Substitutions in a minibinder against a DUF2764 family protein

The target is a DUF2764 family protein from Spirochaetales.

Target sequence: MGTWYYLLSQLPSFSVTSERAPLPVTEKYFLELCSRFLDAKSMKILESVSLEPPRNGRKTGSAFLDAWYETERELRCALARIRALKLKKEFDMSDVSVPPDIAQIARTACGMDSPLAAEQYLNEVRINMIDRFAPLDAFSTDAVYAYALKLKLALRMRSFSEEAGSASYRTIYDKILGESI

Starting binder, 63 residues: MSLLEKVVEFLRERFGVEADPKDAVVEDKGDYYSFLLPASNGLLAEVNVFKDRELALVNIYDR

Structure prediction before any mutation:
């Protein structure tokens, strides 16, 4: 049993879907804590974990991350196909086969009247996909990567429901077109 | 500068994405403005800019 058993036992639980509950950890603290337990290779993978799949399609060294990223690529493709129907000129779509359940999720999201509600729905789907691919060994490094993804989704959910960590609405708006993460 | 031109400039500056405003589909949805733009390298950009809160949702899709 690797040292991440000890690491995972020290990580607090949190509600990913809550839009207002404070998070018990920052990303900085989480990465700093992990650096004490993970080897350099695993830490490199962790530092590159993102809600956006690698565009080059390269495998990450984690079967869990690769599976989750592939599902995310399929979802983004399905969303793009629906969005592209509105375009004035022809927009070539890839021939990627999208599983029927992913296609239905995209149709549901695109059918919502509020883009914020659609983002919240999609983030709930993304959380569920993390749990679907969750490693059988809850004490593997993949469990650390799953935690990292959930923390990023929780931060994204909170950015939609409350001001970016403070009451400074003006700072975000003064960027003209605020960054959506 | 128009909001559309600001959106195009933002995509270029922040994401390195080139989009022609002539290709944009722009809708006023009441609570937000919706911008849909085909972009360089086969990308599709969607930007939703809220009127009553300081929030913009940006999605960039590979095809």
């Amino acid at each position: 049993m690797g040292t991440w058993y000890y690491l995972l036992s020290q990580l607090p639980s949190f509600s990913v879907t809550s839009e207002r509950a404070p998070l018990p950890v920052t990303e900085k603290y989480f990465l700093e804590l992990c650096s004490r337990f993970l080897d350099a290779k695993s830490m490199k993978i962790l530092e590159s974990v993102s809600l956006e799949p690698p565009r080059n399609g390269r495998k990450t060294g984690s079967a869990f991350l690769d599976a989750w990223y592939e599902t995310e690529r399929e979802l983004r493709c399905a969303l793009a196909r629906i969005r592209a129907l509105k375009l004035k000129k022809e927009f070539d779509m890839s021939d990627v086969s999208v599983p029927p359940d992913i296609a239905q999720i995209a149709r549901t999201a695109c059918g919502m009247d509020s883009p914020l509600a659609a983002e919240q729905y999609l983030n709930e789907v993304r959380i569920n996909m993390i749990d679907r691919f969750a490693p059988l060994d809850a004490f593997s490094t993949d469990a650390v990567y799953a935690y990292a993804l959930k923390l990023k989704l929780a931060l994204r959910m909170r950015s939609f429901s409350e001001e970016a960590g403070s009451a400074s609405y003006r700072t975000i708006y003064d960027k003209i077109l605020g960054e959506s993460i | 500068m128009s909001l559309l031109e600001k959106v195009v400039e933002f995509l270029r500056e922040r994401f390195g994405v080139e989009a022609d405003p002539k290709d944009a589909v722009v809708e006023d949805k009441g609570d937000y403005y919706s911008f849909l733009l085909p972009a360089s390298n086969g990308l599709l950009a969607e930007v939703n800019v809220f009127k009553d809160r300081e929030l913009a949702l940006v999605n960039i899709y590979d095809r």

All structures and binding outcomes here come from computation, and none has been measured.

Q: Imagine a candidate that differs from the parent, the best design so far, only by V58W. How does its predicted affinity compare?

A: It is predicted to be higher, and this candidate becomes the parent. V58, on the binder's last strand, has no steady target contact. W58 lies against target S159, F160 and E163, and its backbone hydrogen-bonds to target R156. The pose shifts, and binder N59 also bonds to R156. The large ring probably fills space that valine cannot reach.

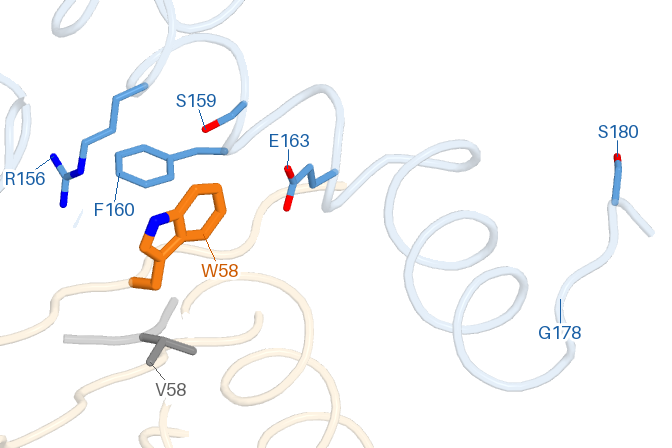
V58W near target R156, S159, F160 and E163, with the old side chain gray, the new one orange and target residues blue. These views use one predicted model apiece and draw its polar contacts as dashes; the description keeps to bonds found in a majority of the models.

Q: What is the call on L44W+V49Y: keep, cut or indifferent?

A: Cut; predicted binding worsens. Strand residue L44 nestles among target A80, R83, A84, L87 and F91, whereas W44 retains only A80 and R83. Y49 gains a contact with target Y173. Tryptophan may fit the leucine's site poorly, but neither substitution is tried alone.

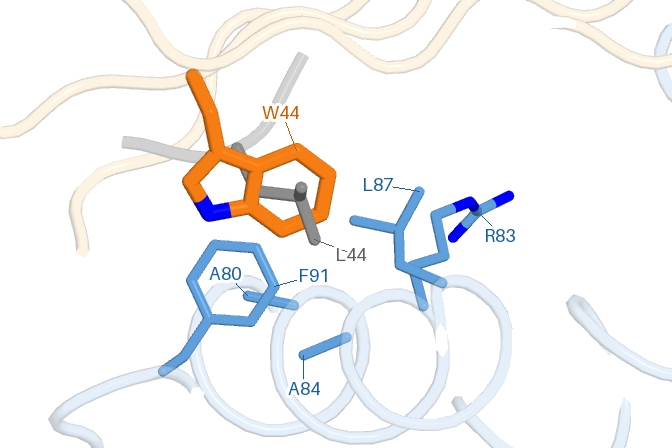
L44W with target A80, R83, A84, L87 and F91.

Q: Consider L57M. Does it raise, lower or preserve predicted binding?

A: It preserves predicted binding, and the parent stays. On the last strand, leucine and methionine both touch target P115, L116 and F160. This nonpolar patch appears to accept either.

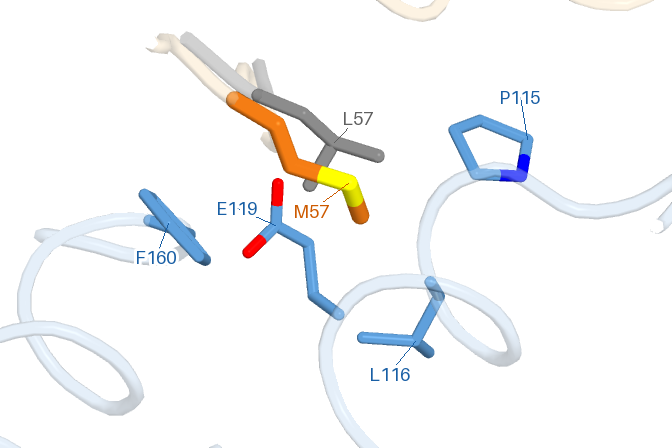
L57M with target P115, L116, E119 and F160.

Q: Does E54K make a better or a worse binder in the model?

A: Neither; it is predicted to be comparable and is not carried forward. Loop residue E54 only grazes the target around F160 and S161. K54 forms a salt bridge with target E162 and touches Y173, yet these plausible contacts bring no clear benefit in this parent.

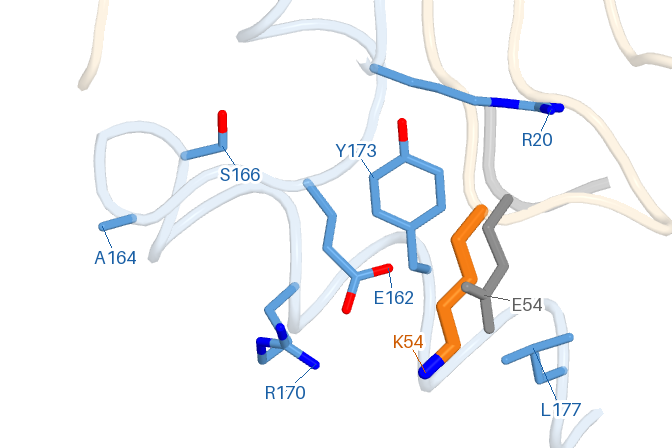
E54K with nearby target residues, including E162, R170 and Y173.

Q: Suppose the only difference is F10A. How does the predicted affinity compare?

A: It is predicted to be lower, so F10 stays. The ring, on the binder's helix, rests against target I172, while alanine makes no steady contact. Binder W58 also loses target S159 and F160, suggesting that bulk at position 10 helps hold the neighboring interface in place.

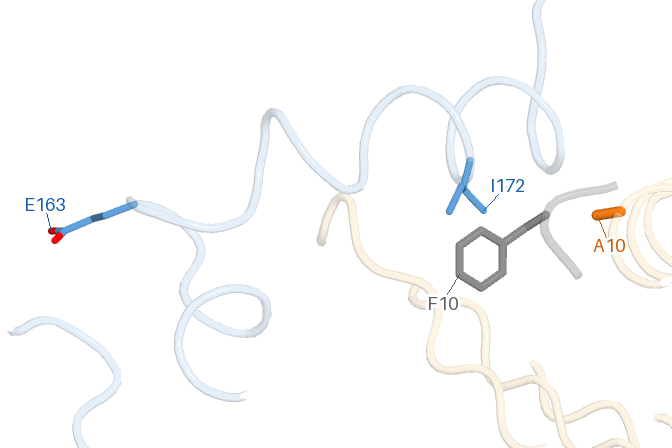
F10A with target E163 and I172.

Q: Keep, cut or indifferent on L43E+L57M?

A: Keep; predicted binding improves, and both enter the parent. Strand residue L43 merely touches target R55, whereas E43 forms a salt bridge with it. M57 retains the leucine's contacts and adds target E119. Since L57M alone changes little in the same parent, the new charge pair is the likelier source of the gain.

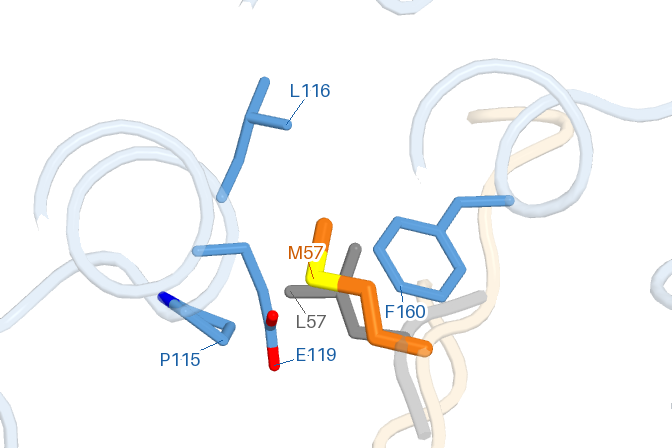
L57M with target P115, L116, E119 and F160.

Q: Does N59H raise, lower or preserve predicted binding?

A: It lowers predicted binding sharply and is discarded. On the last strand, both asparagine and histidine hydrogen-bond to target E119 and R156. Binder R63 loses its hold on target D92, but the contacts at position 59 itself do not explain so large a drop.

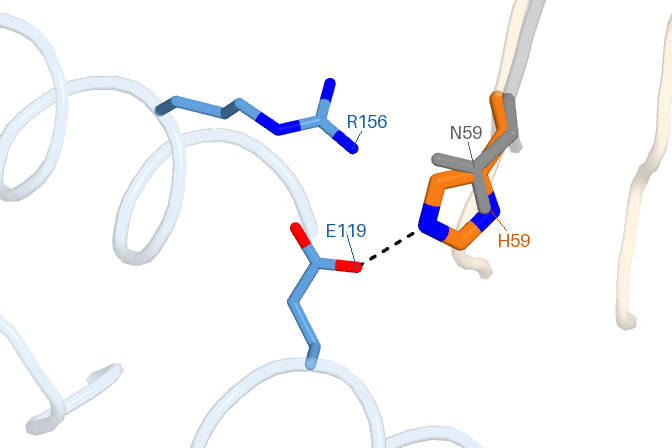
N59H with target E119 and R156.

Q: Would L3W+M57K be expected to give a better or a worse binder?

A: A far worse one in the prediction, so neither is kept. In the parent, helix residue L3 touches target L177, and M57 covers target P115, L116, E119 and F160. The candidate cannot be placed reliably on the target, so its contacts are unknown. Burying a lysine in a largely nonpolar patch could be costly, but so could the added bulk at position 3.

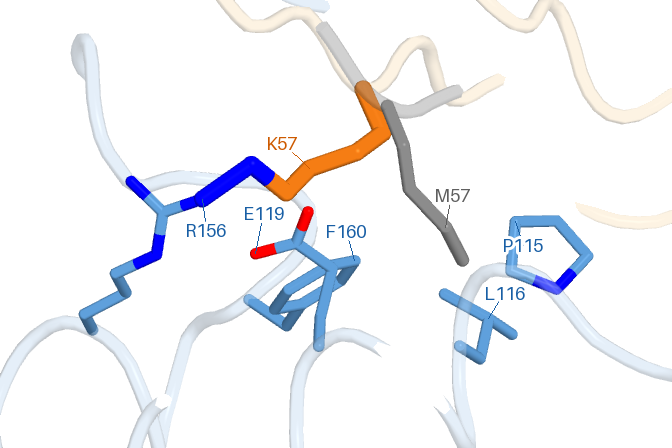
M57K with target P115, L116, E119, R156 and F160.

Q: Picture the parent with F10L+S40K+L55M. How does its predicted affinity compare?

A: It is predicted to be higher, and all three are carried forward. Here, helix position 10 and strand position 40 have no steady target contact before or after. M55 keeps the leucine's contacts with target L116 and F160 and gives up S161. The backbones of binder M55 and E54 gain hydrogen bonds to target Y169. That anchoring may help, though no single substitution can be credited.

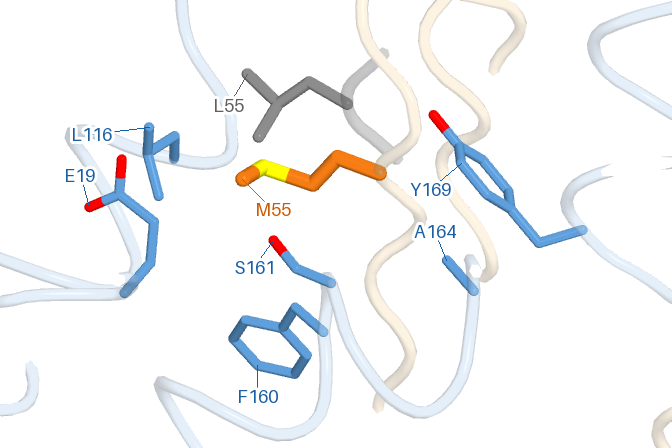
L55M with target residues including L116, F160, S161 and Y169.

Q: What is the call on L44P+Y61R: keep, cut or indifferent?

A: Cut; predicted binding worsens. P44 retains the leucine's contacts, although proline generally suits strands poorly. Y61, on the last strand, lies against target R76, L79 and A80, whereas R61 brings a positive charge close to target R55 and R76. Binder E43 also loses its salt bridge with R55. Repulsion and strand distortion could each contribute.

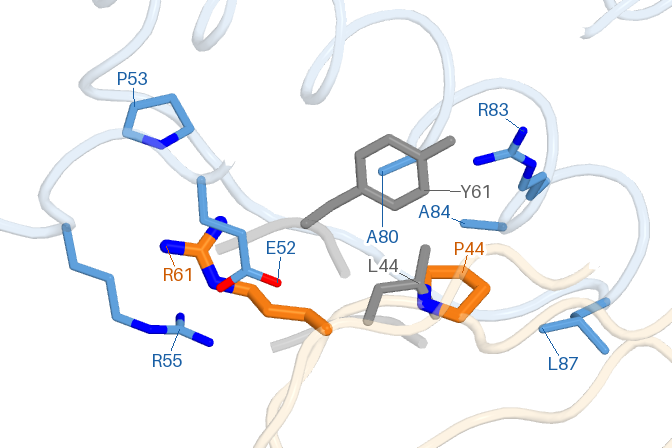
L44P and Y61R with target residues including R55, A80, R83, A84 and L87.

Q: Consider E46D+Y61Q. Does it raise, lower or preserve predicted binding?

A: It lowers predicted binding, and the parent stays. The shorter D46 keeps this strand position's salt bridge with target R83. Q61 still touches target L79 and gains a hydrogen bond to R83, but loses R76 and A80. Losing the tyrosine's broad face may outweigh the new bond, although the shortened acid could matter too.

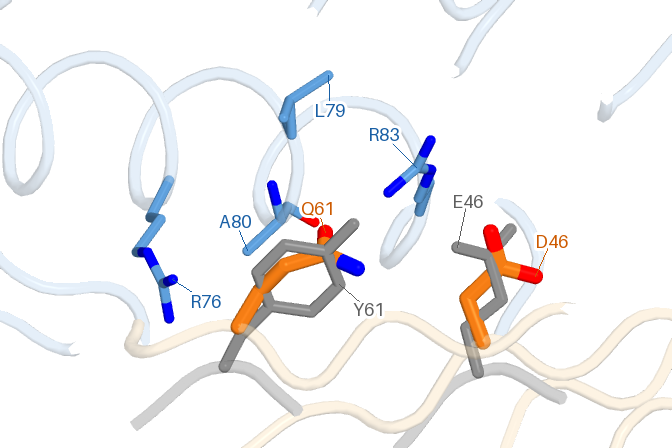
Y61Q and E46D with target R76, L79, A80 and R83.

Q: In the current parent, does N59H make a better or a worse binder?

A: A worse one by prediction, and N59 stays. Histidine again preserves the hydrogen bonds to target E119 and R156, while binder Y61 trades target R76 for R83. The bulkier ring may disturb its neighbors, but the contacts give no firm explanation.

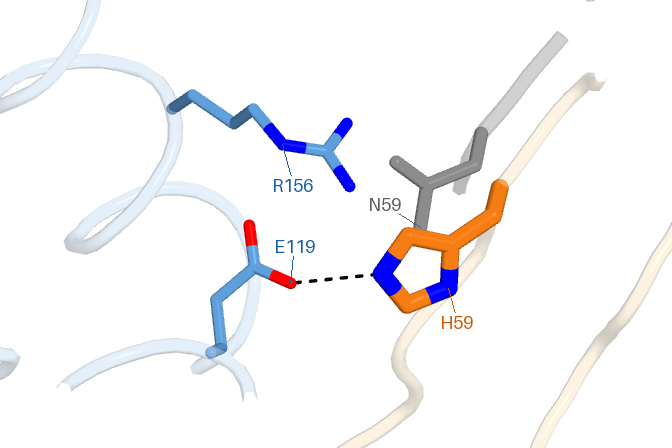
N59H with target E119 and R156.

Q: Imagine changing only N48D. How does the predicted affinity compare?

A: Predicted affinity is roughly unchanged, and N48 stays. This strand residue touches target P115 as either the amide or the acid. Their similar shapes probably matter more here than their charges.

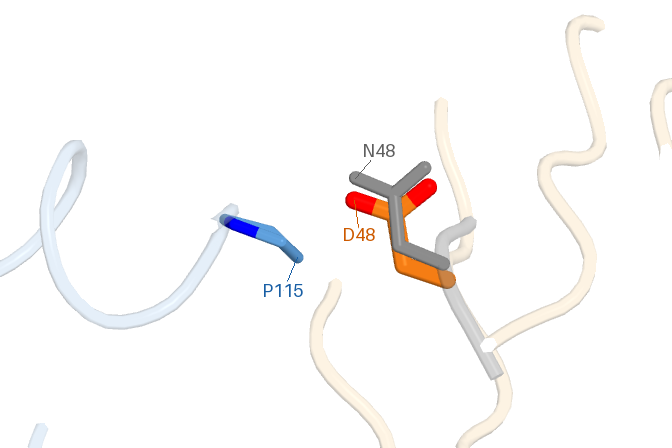
N48D with target P115.

Q: Keep, cut or indifferent on E54K in the current parent?

A: Keep; predicted binding improves, and K54 joins the parent. E54 now forms a salt bridge with target R170. K54 pairs with target E162 instead, through both a salt bridge and a backbone-to-backbone hydrogen bond, while retaining Y169 and Y173. The same substitution made little difference earlier, so the intervening changes may have positioned this loop to benefit.

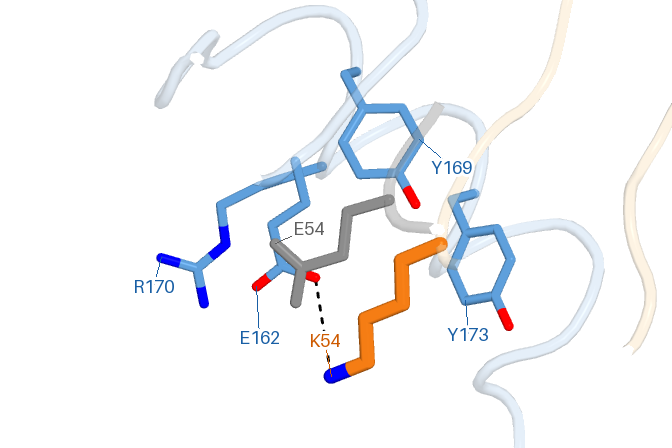
E54K with target E162, Y169, R170 and Y173.

Q: Does F15I raise, lower or preserve predicted binding?

A: It lowers predicted binding greatly and is dropped. Helix residue F15 only brushes target I172, and I15 makes no steady contact. Elsewhere, binder K54 loses its salt bridge with target E162, and binder Y61 loses target R76. Such scattered effects suggest that the ring supports the binder's own fold.

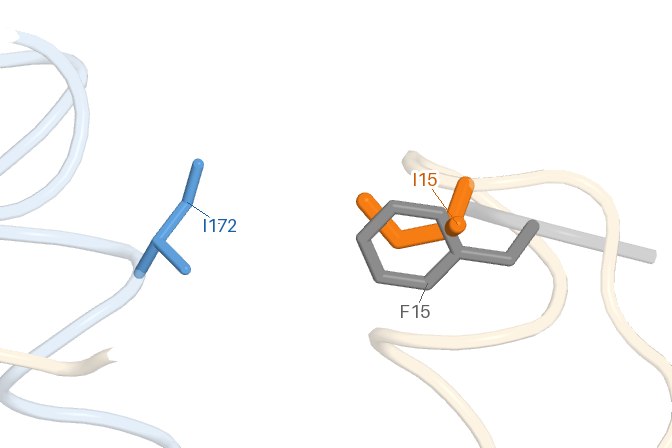
F15I with target I172.

Q: Would E13D+K54E+W58V be expected to give a better or a worse binder?

A: A much worse one in the prediction, and none is kept. On the helix, the shorter D13 loses the salt bridge with target K175. E54 trades target E162 for R170 and sits near the like-charged D174. V58 loses the tryptophan's contacts with target R156, S159, F160 and I172. Two earlier gains are undone together, but each substitution's share is unknown.

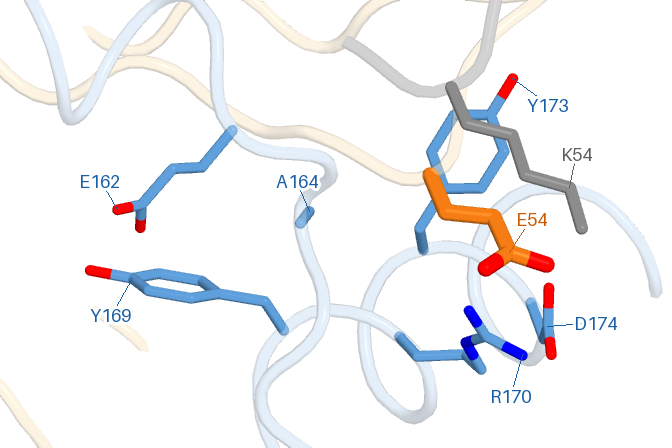
K54E with target residues including E162, Y169, R170, Y173 and D174.

Q: Suppose the only difference is E46P. How does the predicted affinity compare?

A: It is predicted to be far lower, so E46 stays. Glutamate lies along target R83 and forms a salt bridge with it, while proline hardly reaches it. Proline also lacks a backbone NH, so it may weaken the binder's sheet as well as removing the charge pair.

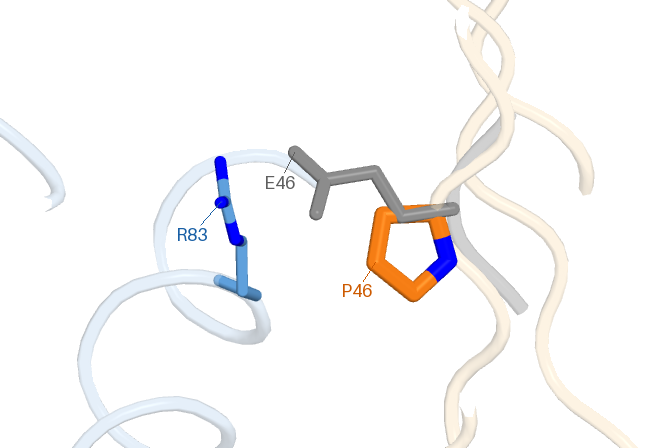
E46P with target R83.

Q: What is the call on A56Y+W58Q: keep, cut or indifferent?

A: Cut; predicted binding worsens greatly. On the last strand, Y56 reaches target Y169, I172 and L177 but loses the alanine's backbone hydrogen bond to target F160. Q58 keeps the backbone bond to target R156 but loses S159, F160 and I172. The binder's helix also loses contacts with target K175 and I176. Crowding at position 56 and the missing ring at 58 are both plausible causes.

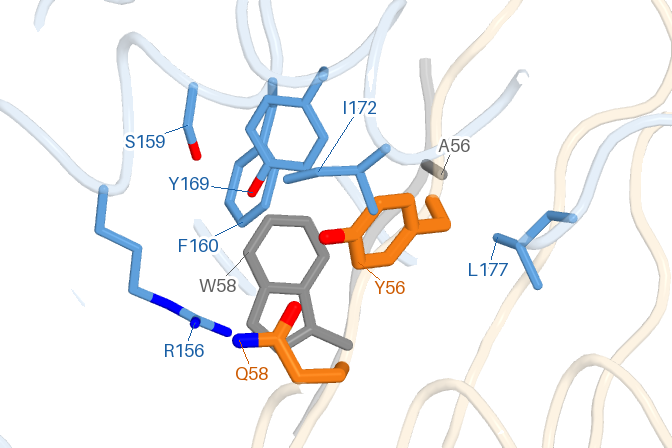
W58Q and A56Y with target R156, S159, F160, Y169, I172 and L177.

The best design carries F10L+S40K+L43E+E54K+L55M+L57M+W58V's reverse, V58W. It is predicted to bind far better than the starting binder, with a confidently modelled interface.

Final sequence: MSLLEKVVELLRERFGVEADPKDAVVEDKGDYYSFLLPAKNGELAEVNVFKDRKMAMWNIYDR

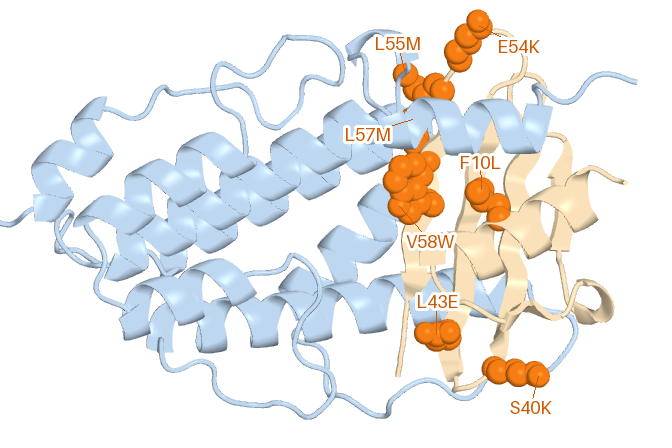
The final complex, with the target pale blue, the binder pale orange and the side chains that differ from the start as orange spheres.

The predictions favor a binder whose last strand carries much of the interface. They favor tryptophan at 58 against target S159, F160 and I172, leucine or methionine at 57 against target P115 and L116, and asparagine at 59 between target E119 and R156. Binder M55 and A56 add backbone hydrogen bonds to target Y169 and F160. Binder L44 and Y61 cover the target surface from R76 to F91, while the nonpolar face of the binder's helix meets target I172, I176 and L177.

Around these patches, the predictions favor complementary charges: glutamate at 43 for target R55, glutamate at 46 for target R83 and, in the later design, lysine at 54 for target E162. Position 48 tolerates either asparagine or aspartate.

They disfavor histidine at 59, proline at 46, alanine at 10 and isoleucine at 15, even though F15 scarcely meets the target. With less certainty, because these appear only in combinations, they also argue against lysine at 57, tryptophan or proline at 44, tyrosine at 56, and replacing Y61 with arginine or glutamine.